Target, a bacterial RidA family protein: MIIRKQVNERMSRIVEHNGTIYFAGIVSDQKDLDIKGQAKRALEIAEERFKEAETDKDTLLRAEIFLKDIYSDFADFNEIWDEWVSKENPPARACVEANMASTNTLVEIIFTAAKV

Starting design, a 94-residue minibinder: QTEEERAERDARESAENQARLQELKEEKQPYKERNQAADAGINDPNASEEEKAAYQAQKDELRPILKEIYGKEVPVQQSNAAPQRRLAEYAKRQ

Modelled complex:
């Protein structure tokens, strides 16, 4: 059984299948913030999505992080990430540079979690 | 090496890594601020194409500078030193 939440004409923001939860890319909804602000806001949105999917950051399996400007922002992003991430159960992680689809987006994060 | 001696070395190495990261953060900051301002200019819906091109030229000039500093940061960021939380917890137990 596939469960889909927050469905629109283009995508589902939450997809659950066989005990695994796939989240659409998460970005800050406040585009005027610097990288630390956008990272914090994206992680707040992620926690709202985890709660809706009845999971939390301790169940994360994978995180894929896209930075608009990795030379500029890698260290500051990691400061926020390292403070936030599950201390006991950190996910598999990749952090790379990418051109962003949305104007003024400095970071986008794709999470995969286990259903508990 | 005893367990205590390993913990003390790990704490010292972690502190040294954080000091080096702080120095690099301070070195980077003025370039990062200029890069952020240029980005804001490019993304201003009222900016002309000429203005956007000038902001892009500023970013192009800044990128090799930021890349050089990043190259110094990455080895420190990926250090195998124990996480700060575990080092702090160990220190409290002593």
């Amino acid at each position: 059984m596939i469960i889909r939440k927050q469905v629109n004409e283009r995508m589902s923001r939450i997809v659950e299948h066989n005990g695994t939860i796939y989240f659409a890319g998460i970005v800050s909804d406040q585009k005027d913030l610097d990288i630390k602000g956008q990272a914090k806001r994206a992680l707040e949105i992620a926690e709202e999505r985890f709660k809706e999917a009845e999971t939390d950051k301790d169940t994360l399996l994978r995180a894929e992080i896209f930075l608009k400007d990795i030379y500029s922002d890698f260290a500051d992003f990691n400061e926020i990430w390292d403070e936030w991430v599950s201390k006991e159960n950190p996910p598999a992680r990749a952090c790379v540079e990418a051109n962003m689809a949305s104007t003024n987006t400095l970071v986008e994060i794709i999470f995969t979690a286990a259903k508990v | 090496q005893t367990e205590e001696e390993r913990a003390e070395r790990d704490a010292r190495e972690s502190a040294e890594n954080q000091a080096r990261l702080q120095e690099l953060k301070e070195e980077k900051q003025p370039y990062k601020e200029r890069n952020q301002a240029a980005d804001a200019g490019i993304n201003d819906p009222n900016a002309s194409e000429e203005e956007k091109a000038a902001y892009q030229a500023q970013k192009d000039e800044l990128r090799p500078i930021l890349k050089e500093i990043y190259g110094k940061e990455v080895p420190v960021q990926q250090s195998n030193a124990a996480p700060q939380r575990r080092l702090a917890e160990y220190a409290k137990r002593q």

The site centred on target Ile70, Tyr71 and Phe74, a hydrophobic patch with acidic neighbours. The binder's second helix covered it with Arg63, Lys67, Tyr70, Val74 and Gln77. Binder Lys25, Lys32, Lys59 and Arg63 formed salt bridges to the surrounding carboxylates. All structures and outcomes here were computed, and none was measured.

Round 1 put histidine in place of binder Asn43 and phenylalanine in place of Tyr70. The variant was predicted to engage the target less strongly than the start, which remained the working design. His43 kept the hydrogen bond to target Asn104, and Phe70 still covered the patch. However, the pose shifted, and binder Lys59 and Arg63 lost their salt bridges to target Asp69, a possible cause.

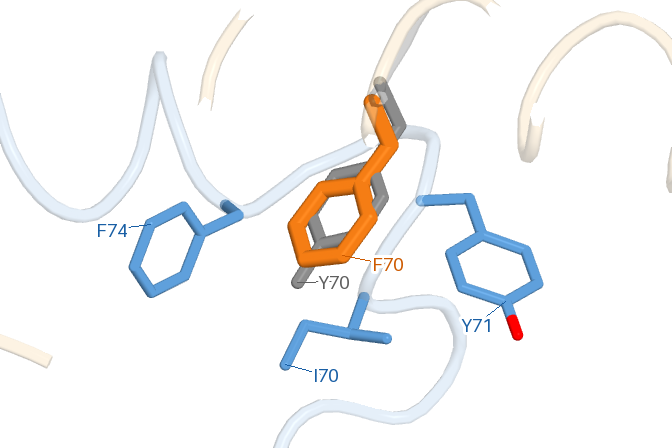
Phenylalanine (orange) in place of Tyr70 (gray), with target Ile70, Tyr71 and Phe74 (blue). Here and below, any dashes link polar atoms that lie close in one sampled model; the text goes by what most predictions agree on, which may be fewer bonds.

Round 2 logged arginine in place of Lys32, glutamate in place of Lys59 and phenylalanine in place of Tyr70. Predicted affinity: much worse. No reliable pose emerged. Lys59 had paired with target Asp69, so glutamate there may have been repelled, though its effect was not isolated.

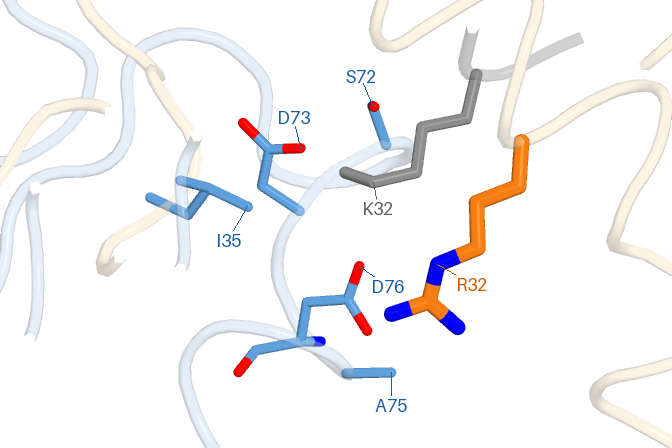
Arginine in place of Lys32, overlaid on the earlier pose near target Ser72, Asp73 and Asp76.

In round 3, with methionine in place of Gln36, phenylalanine in place of Lys59 and lysine in place of Arg63, modelled binding fell sharply. The binder could not be placed with confidence. Phenylalanine cannot form a salt bridge, and lysine may not have spanned target Asp69 and Glu97 as arginine's broader head had.

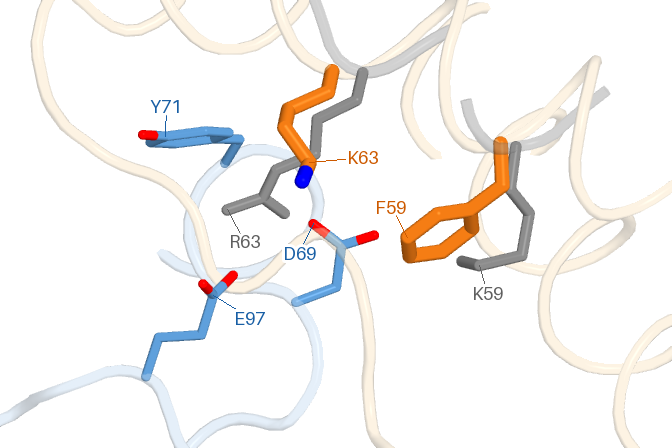
Lysine in place of Arg63 and phenylalanine in place of Lys59, overlaid near target Asp69, Tyr71 and Glu97.

Computed verdict for round 4, glutamate in place of Lys25, tryptophan in place of Arg63 and lysine in place of Gln77: binding greatly worsened. The pose was uncertain. The swaps removed the positive charges that binder Lys25 had offered target Glu79, and Arg63 had offered target Asp69 and Glu97, plausibly a costly loss against an acidic surface.

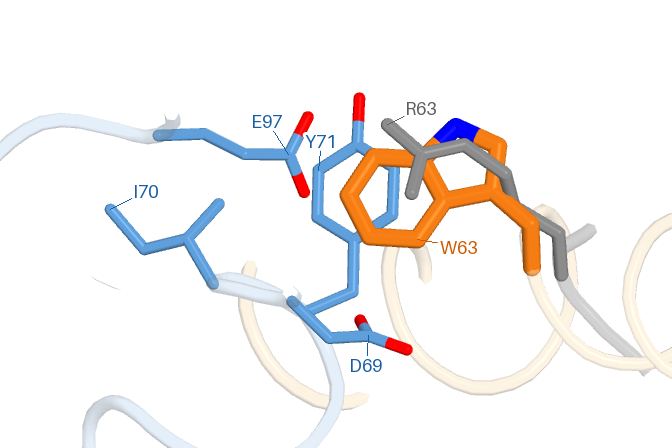
Tryptophan in place of Arg63, overlaid near target Asp69, Tyr71 and Glu97.

Given glycine in place of Lys32, glutamate in place of Lys67 and lysine in place of Arg85, the round 5 binder was expected to bind far worse. Gly32 only grazed target Ser72, with no side chain to pair with target Asp73 and Asp76. Glu67 hydrogen-bonded to target Tyr71, but binder Lys25 and Lys59 lost their salt bridges. Glycine may also have loosened the helix.

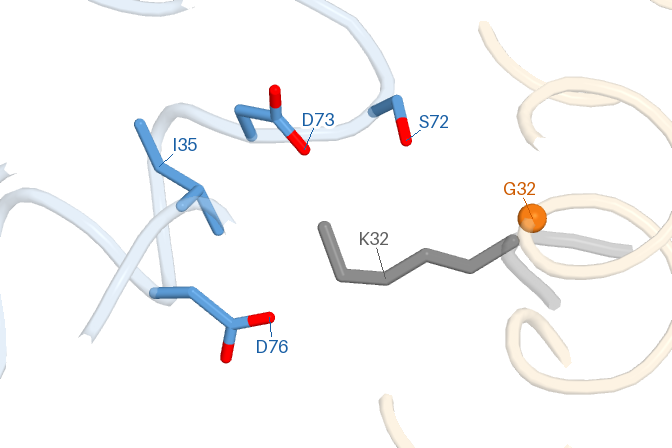
Glycine in place of Lys32, with target Ser72, Asp73 and Asp76.

The round 6 variant, with phenylalanine in place of Tyr70 and glutamine in place of Glu73, was predicted to engage the target far less strongly than the working design. It had no dependable pose. Tyr70 had shown no hydrogen bond to the target and Glu73 had only brushed target Ala75, so the contacts left the drop unexplained.

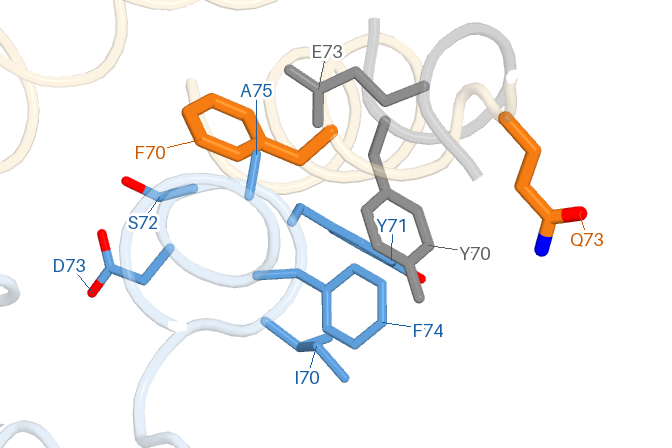
Phenylalanine in place of Tyr70 and glutamine in place of Glu73, overlaid near target Tyr71, Phe74 and Ala75.

Round 7 logged glutamine in place of Glu73 and tyrosine in place of Ala88. Predicted affinity: improved. Gln73 settled against target Ala75. Where alanine had made no lasting contact, Tyr88 lay along target Lys87 and hydrogen-bonded to target Glu88. The wider interface may have outweighed hydrogen bonds lost from binder Lys32 and Asn35. Both swaps entered the working design.

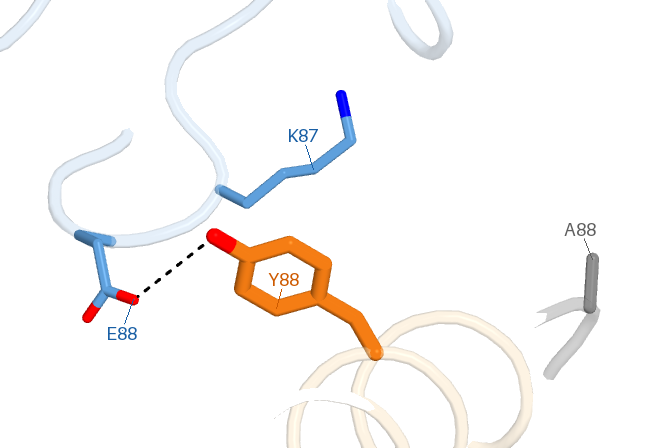
Tyrosine in place of Ala88, with the old binder overlaid on the new pose near target Lys87 and Glu88.

In round 8, with asparagine in place of Gln77 and threonine in place of Arg85, modelled binding dropped steeply. No pose was trustworthy. Gln77 and Arg85 had hydrogen-bonded to the target backbone at Ala75 and Lys87 respectively, and the shorter side chains probably could not reach.

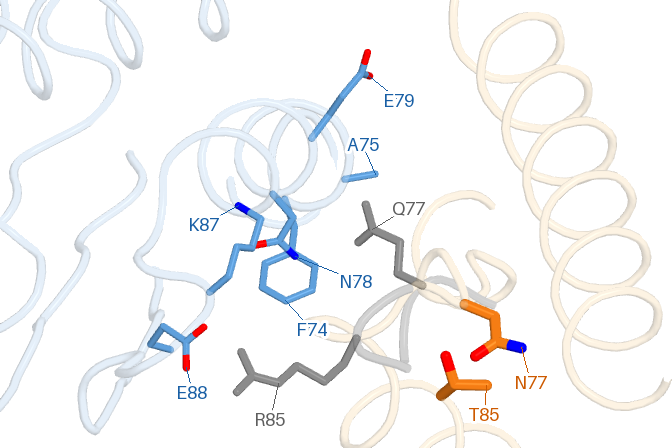
Asparagine in place of Gln77 and threonine in place of Arg85, overlaid near target Ala75, Asn78 and Lys87.

Computed verdict for round 9, histidine in place of Asn43 and alanine in place of Pro83: binding improved. His43 stayed against target Thr103 but gave up the hydrogen bond to target Asn104. At target Asp69, binder Asn35 regained its hydrogen bond and Lys59 lost its salt bridge. Ala83 made no stable contact, but removing proline may have steadied the second helix. Both swaps were carried forward.

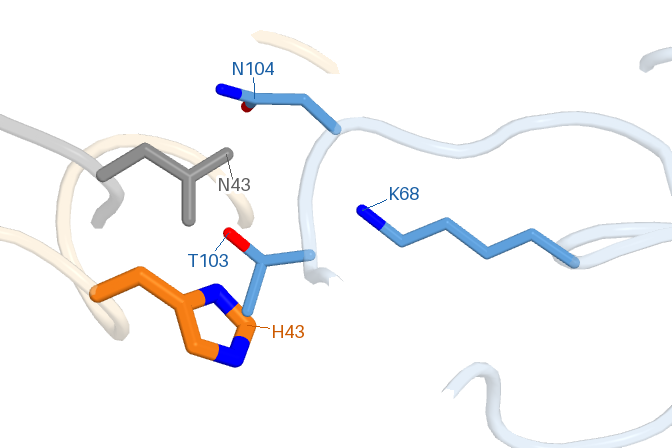
Histidine in place of Asn43, with target Lys68, Thr103 and Asn104.

Given glutamate in place of Tyr70 and lysine in place of Tyr88, the round 10 binder was expected to bind much worse. Glu70 gained a hydrogen bond to the backbone of target Ala75 but set a charge against the aromatic patch, probably unfavourably. Lys88 lost tyrosine's hold on target Lys87 and Glu88.

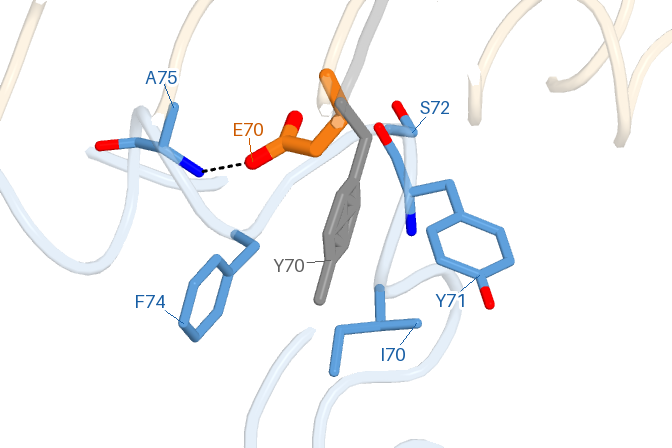
Glutamate in place of Tyr70, with target Tyr71, Phe74 and Ala75.

The round 11 variant, with methionine in place of Arg63 and tryptophan in place of Lys67, was predicted to engage the target far more weakly. Both original residues had leaned on target Tyr71, with Arg63 also bridging to target Glu97. The binder now sat differently, with Met63 by target Asp58 and Trp67 by target Thr59, Ala114 and Val116, suggesting that the old pair had helped position it.

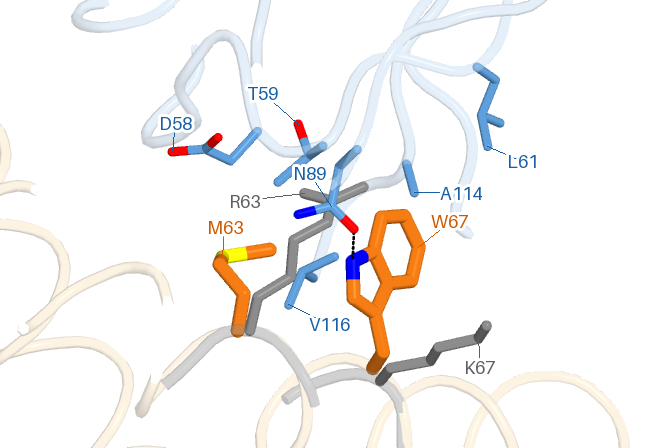
Tryptophan in place of Lys67 and methionine in place of Arg63, with the old binder overlaid near target Asp58, Thr59, Ala114 and Val116.

Round 12 logged isoleucine in place of both Lys25 and Lys67, and methionine in place of Gln77. Predicted affinity: greatly worsened. The pose was unresolved. Nonpolar side chains could not reproduce the salt bridges from Lys25 to target Asp76 and Glu79, or the hydrogen bonds from Gln77 to target Ala75 and Asn78, which likely contributed.

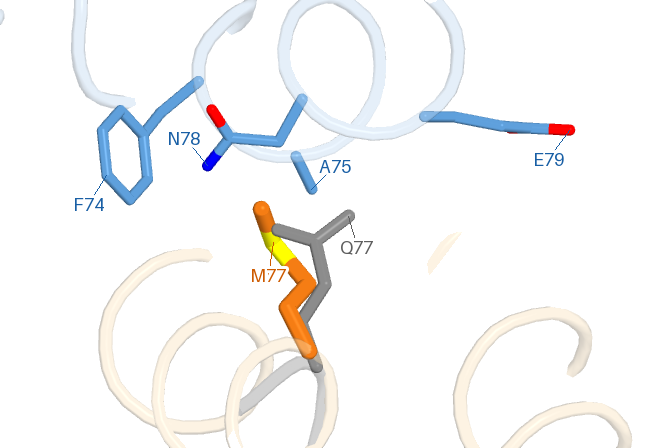
Methionine in place of Gln77, overlaid near target Phe74, Ala75 and Asn78.

In round 13, with leucine in place of Glu13, glutamine in place of Lys28 and methionine in place of Tyr70, modelled binding stayed about flat. Leu13 was outside the interface. Gln28 kept the backbone hydrogen bond to target Ser72 and also reached the backbone of target Tyr71. Flexible, nonpolar Met70 rested on target Tyr71 and Phe74, apparently standing in for the ring. The working design was unchanged.

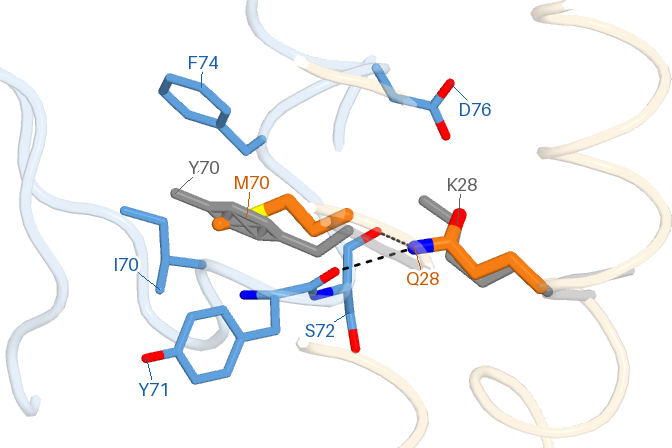
Methionine in place of Tyr70 and glutamine in place of Lys28, with target Tyr71, Ser72 and Phe74.

Computed verdict for round 14, leucine in place of Asn17, lysine in place of Gln84 and phenylalanine in place of Glu89: binding improved. Of the new residues, only Phe89 steadily touched the target, lying against its Glu88, to which binder Tyr88 no longer hydrogen-bonded. Trading a negative charge for a ring beside that carboxylate may have helped. All three swaps were kept.

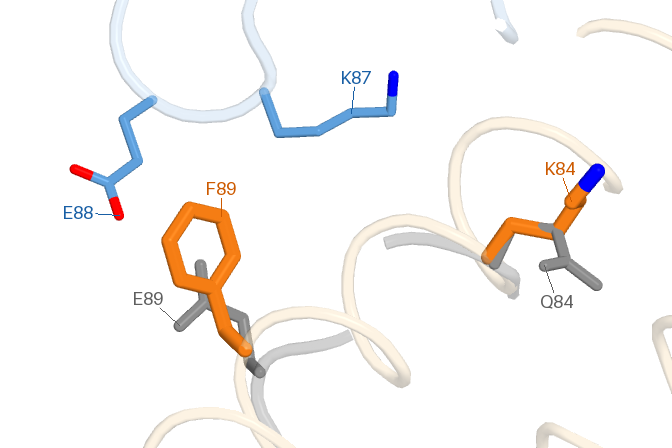
Phenylalanine in place of Glu89 and lysine in place of Gln84, with target Lys87 and Glu88.

Given glutamate in place of Lys67, leucine in place of Val74 and tyrosine in place of Gln77, the round 15 binder was expected to bind far worse. Glu67 hydrogen-bonded to target Tyr71, and Leu74 still met target Phe74. Tyr77 reached target Asp82, but neither it nor binder Gln73 held target Ala75 any longer. That loss, or added negative charge near an acidic site, could have been responsible.

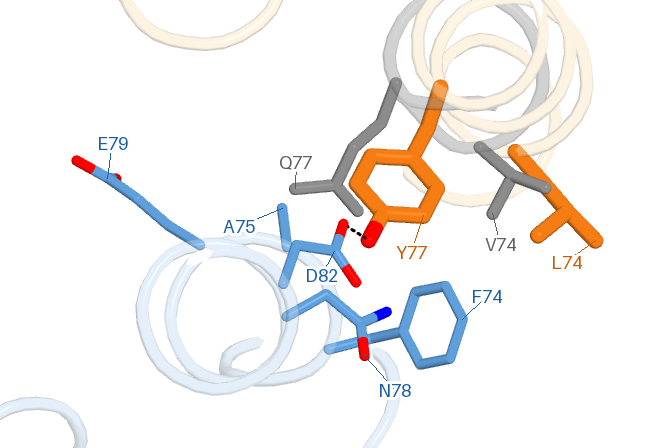
Tyrosine in place of Gln77 and leucine in place of Val74, with target Phe74, Ala75, Asn78 and Asp82.

The round 16 variant, with isoleucine in place of Tyr70 and tyrosine in place of Phe89, was predicted to engage the target much less strongly. Tyr89 stayed against target Glu88. The isoleucine met target Tyr71 and Phe74 but missed target Ile70. Methionine had made the same contacts in round 13, so these alone did not explain the drop, though isoleucine's branched shape may have fitted poorly.

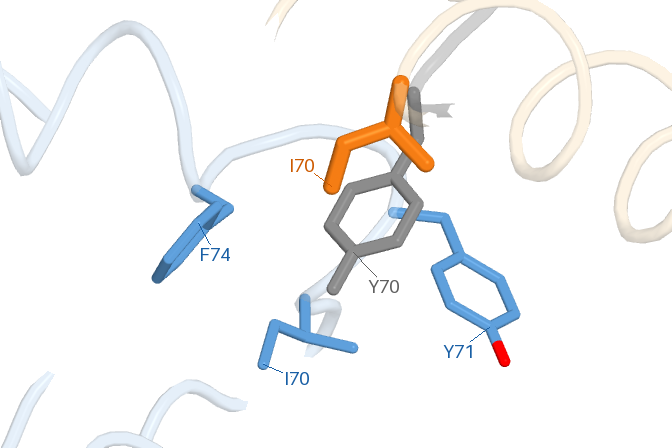
Isoleucine in place of Tyr70, with target Ile70, Tyr71 and Phe74.

The best design came from round 14 and was predicted to bind far better than the start. It carried the new residues Leu17, His43, Gln73, Ala83, Lys84, Tyr88 and Phe89.

Final sequence: QTEEERAERDARESAELQARLQELKEEKQPYKERNQAADAGIHDPNASEEEKAAYQAQKDELRPILKEIYGKQVPVQQSNAAAKRRLYFYAKRQ

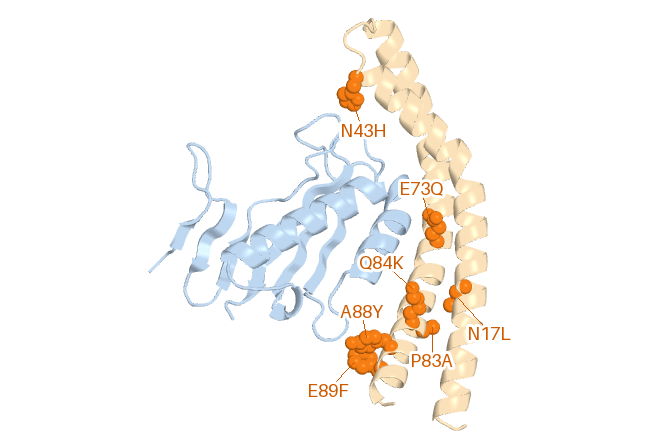
The final complex, with the target pale blue, the binder pale orange and side chains that differ from the start as orange spheres.

Because swaps came in groups, preferences at single positions remained inferences. The predictions favoured covering the target's hydrophobic patch with binder Tyr70, Val74 and the long side chains of Arg63 and Lys67. Methionine seemed tolerable at binder position 70, whereas every variant with phenylalanine, isoleucine or glutamate there fared worse.

Around the patch, they favoured positive charge facing the target's acids: binder Lys25 at target Glu79, Lys32 at target Asp73 and Asp76, and Arg63 at target Glu97. Glutamines at binder positions 73 and 77 suited target Ala75, with Gln77 also hydrogen-bonding to target Asn78. Farther along, the favoured helix lacked Pro83 and presented aromatic Tyr88 and Phe89 to target Lys87 and Glu88, with binder Lys92 bridging to the latter. The predictions argued against stripping the basic residues, adding acids at binder positions 25, 59 or 67, and replacing Gln77.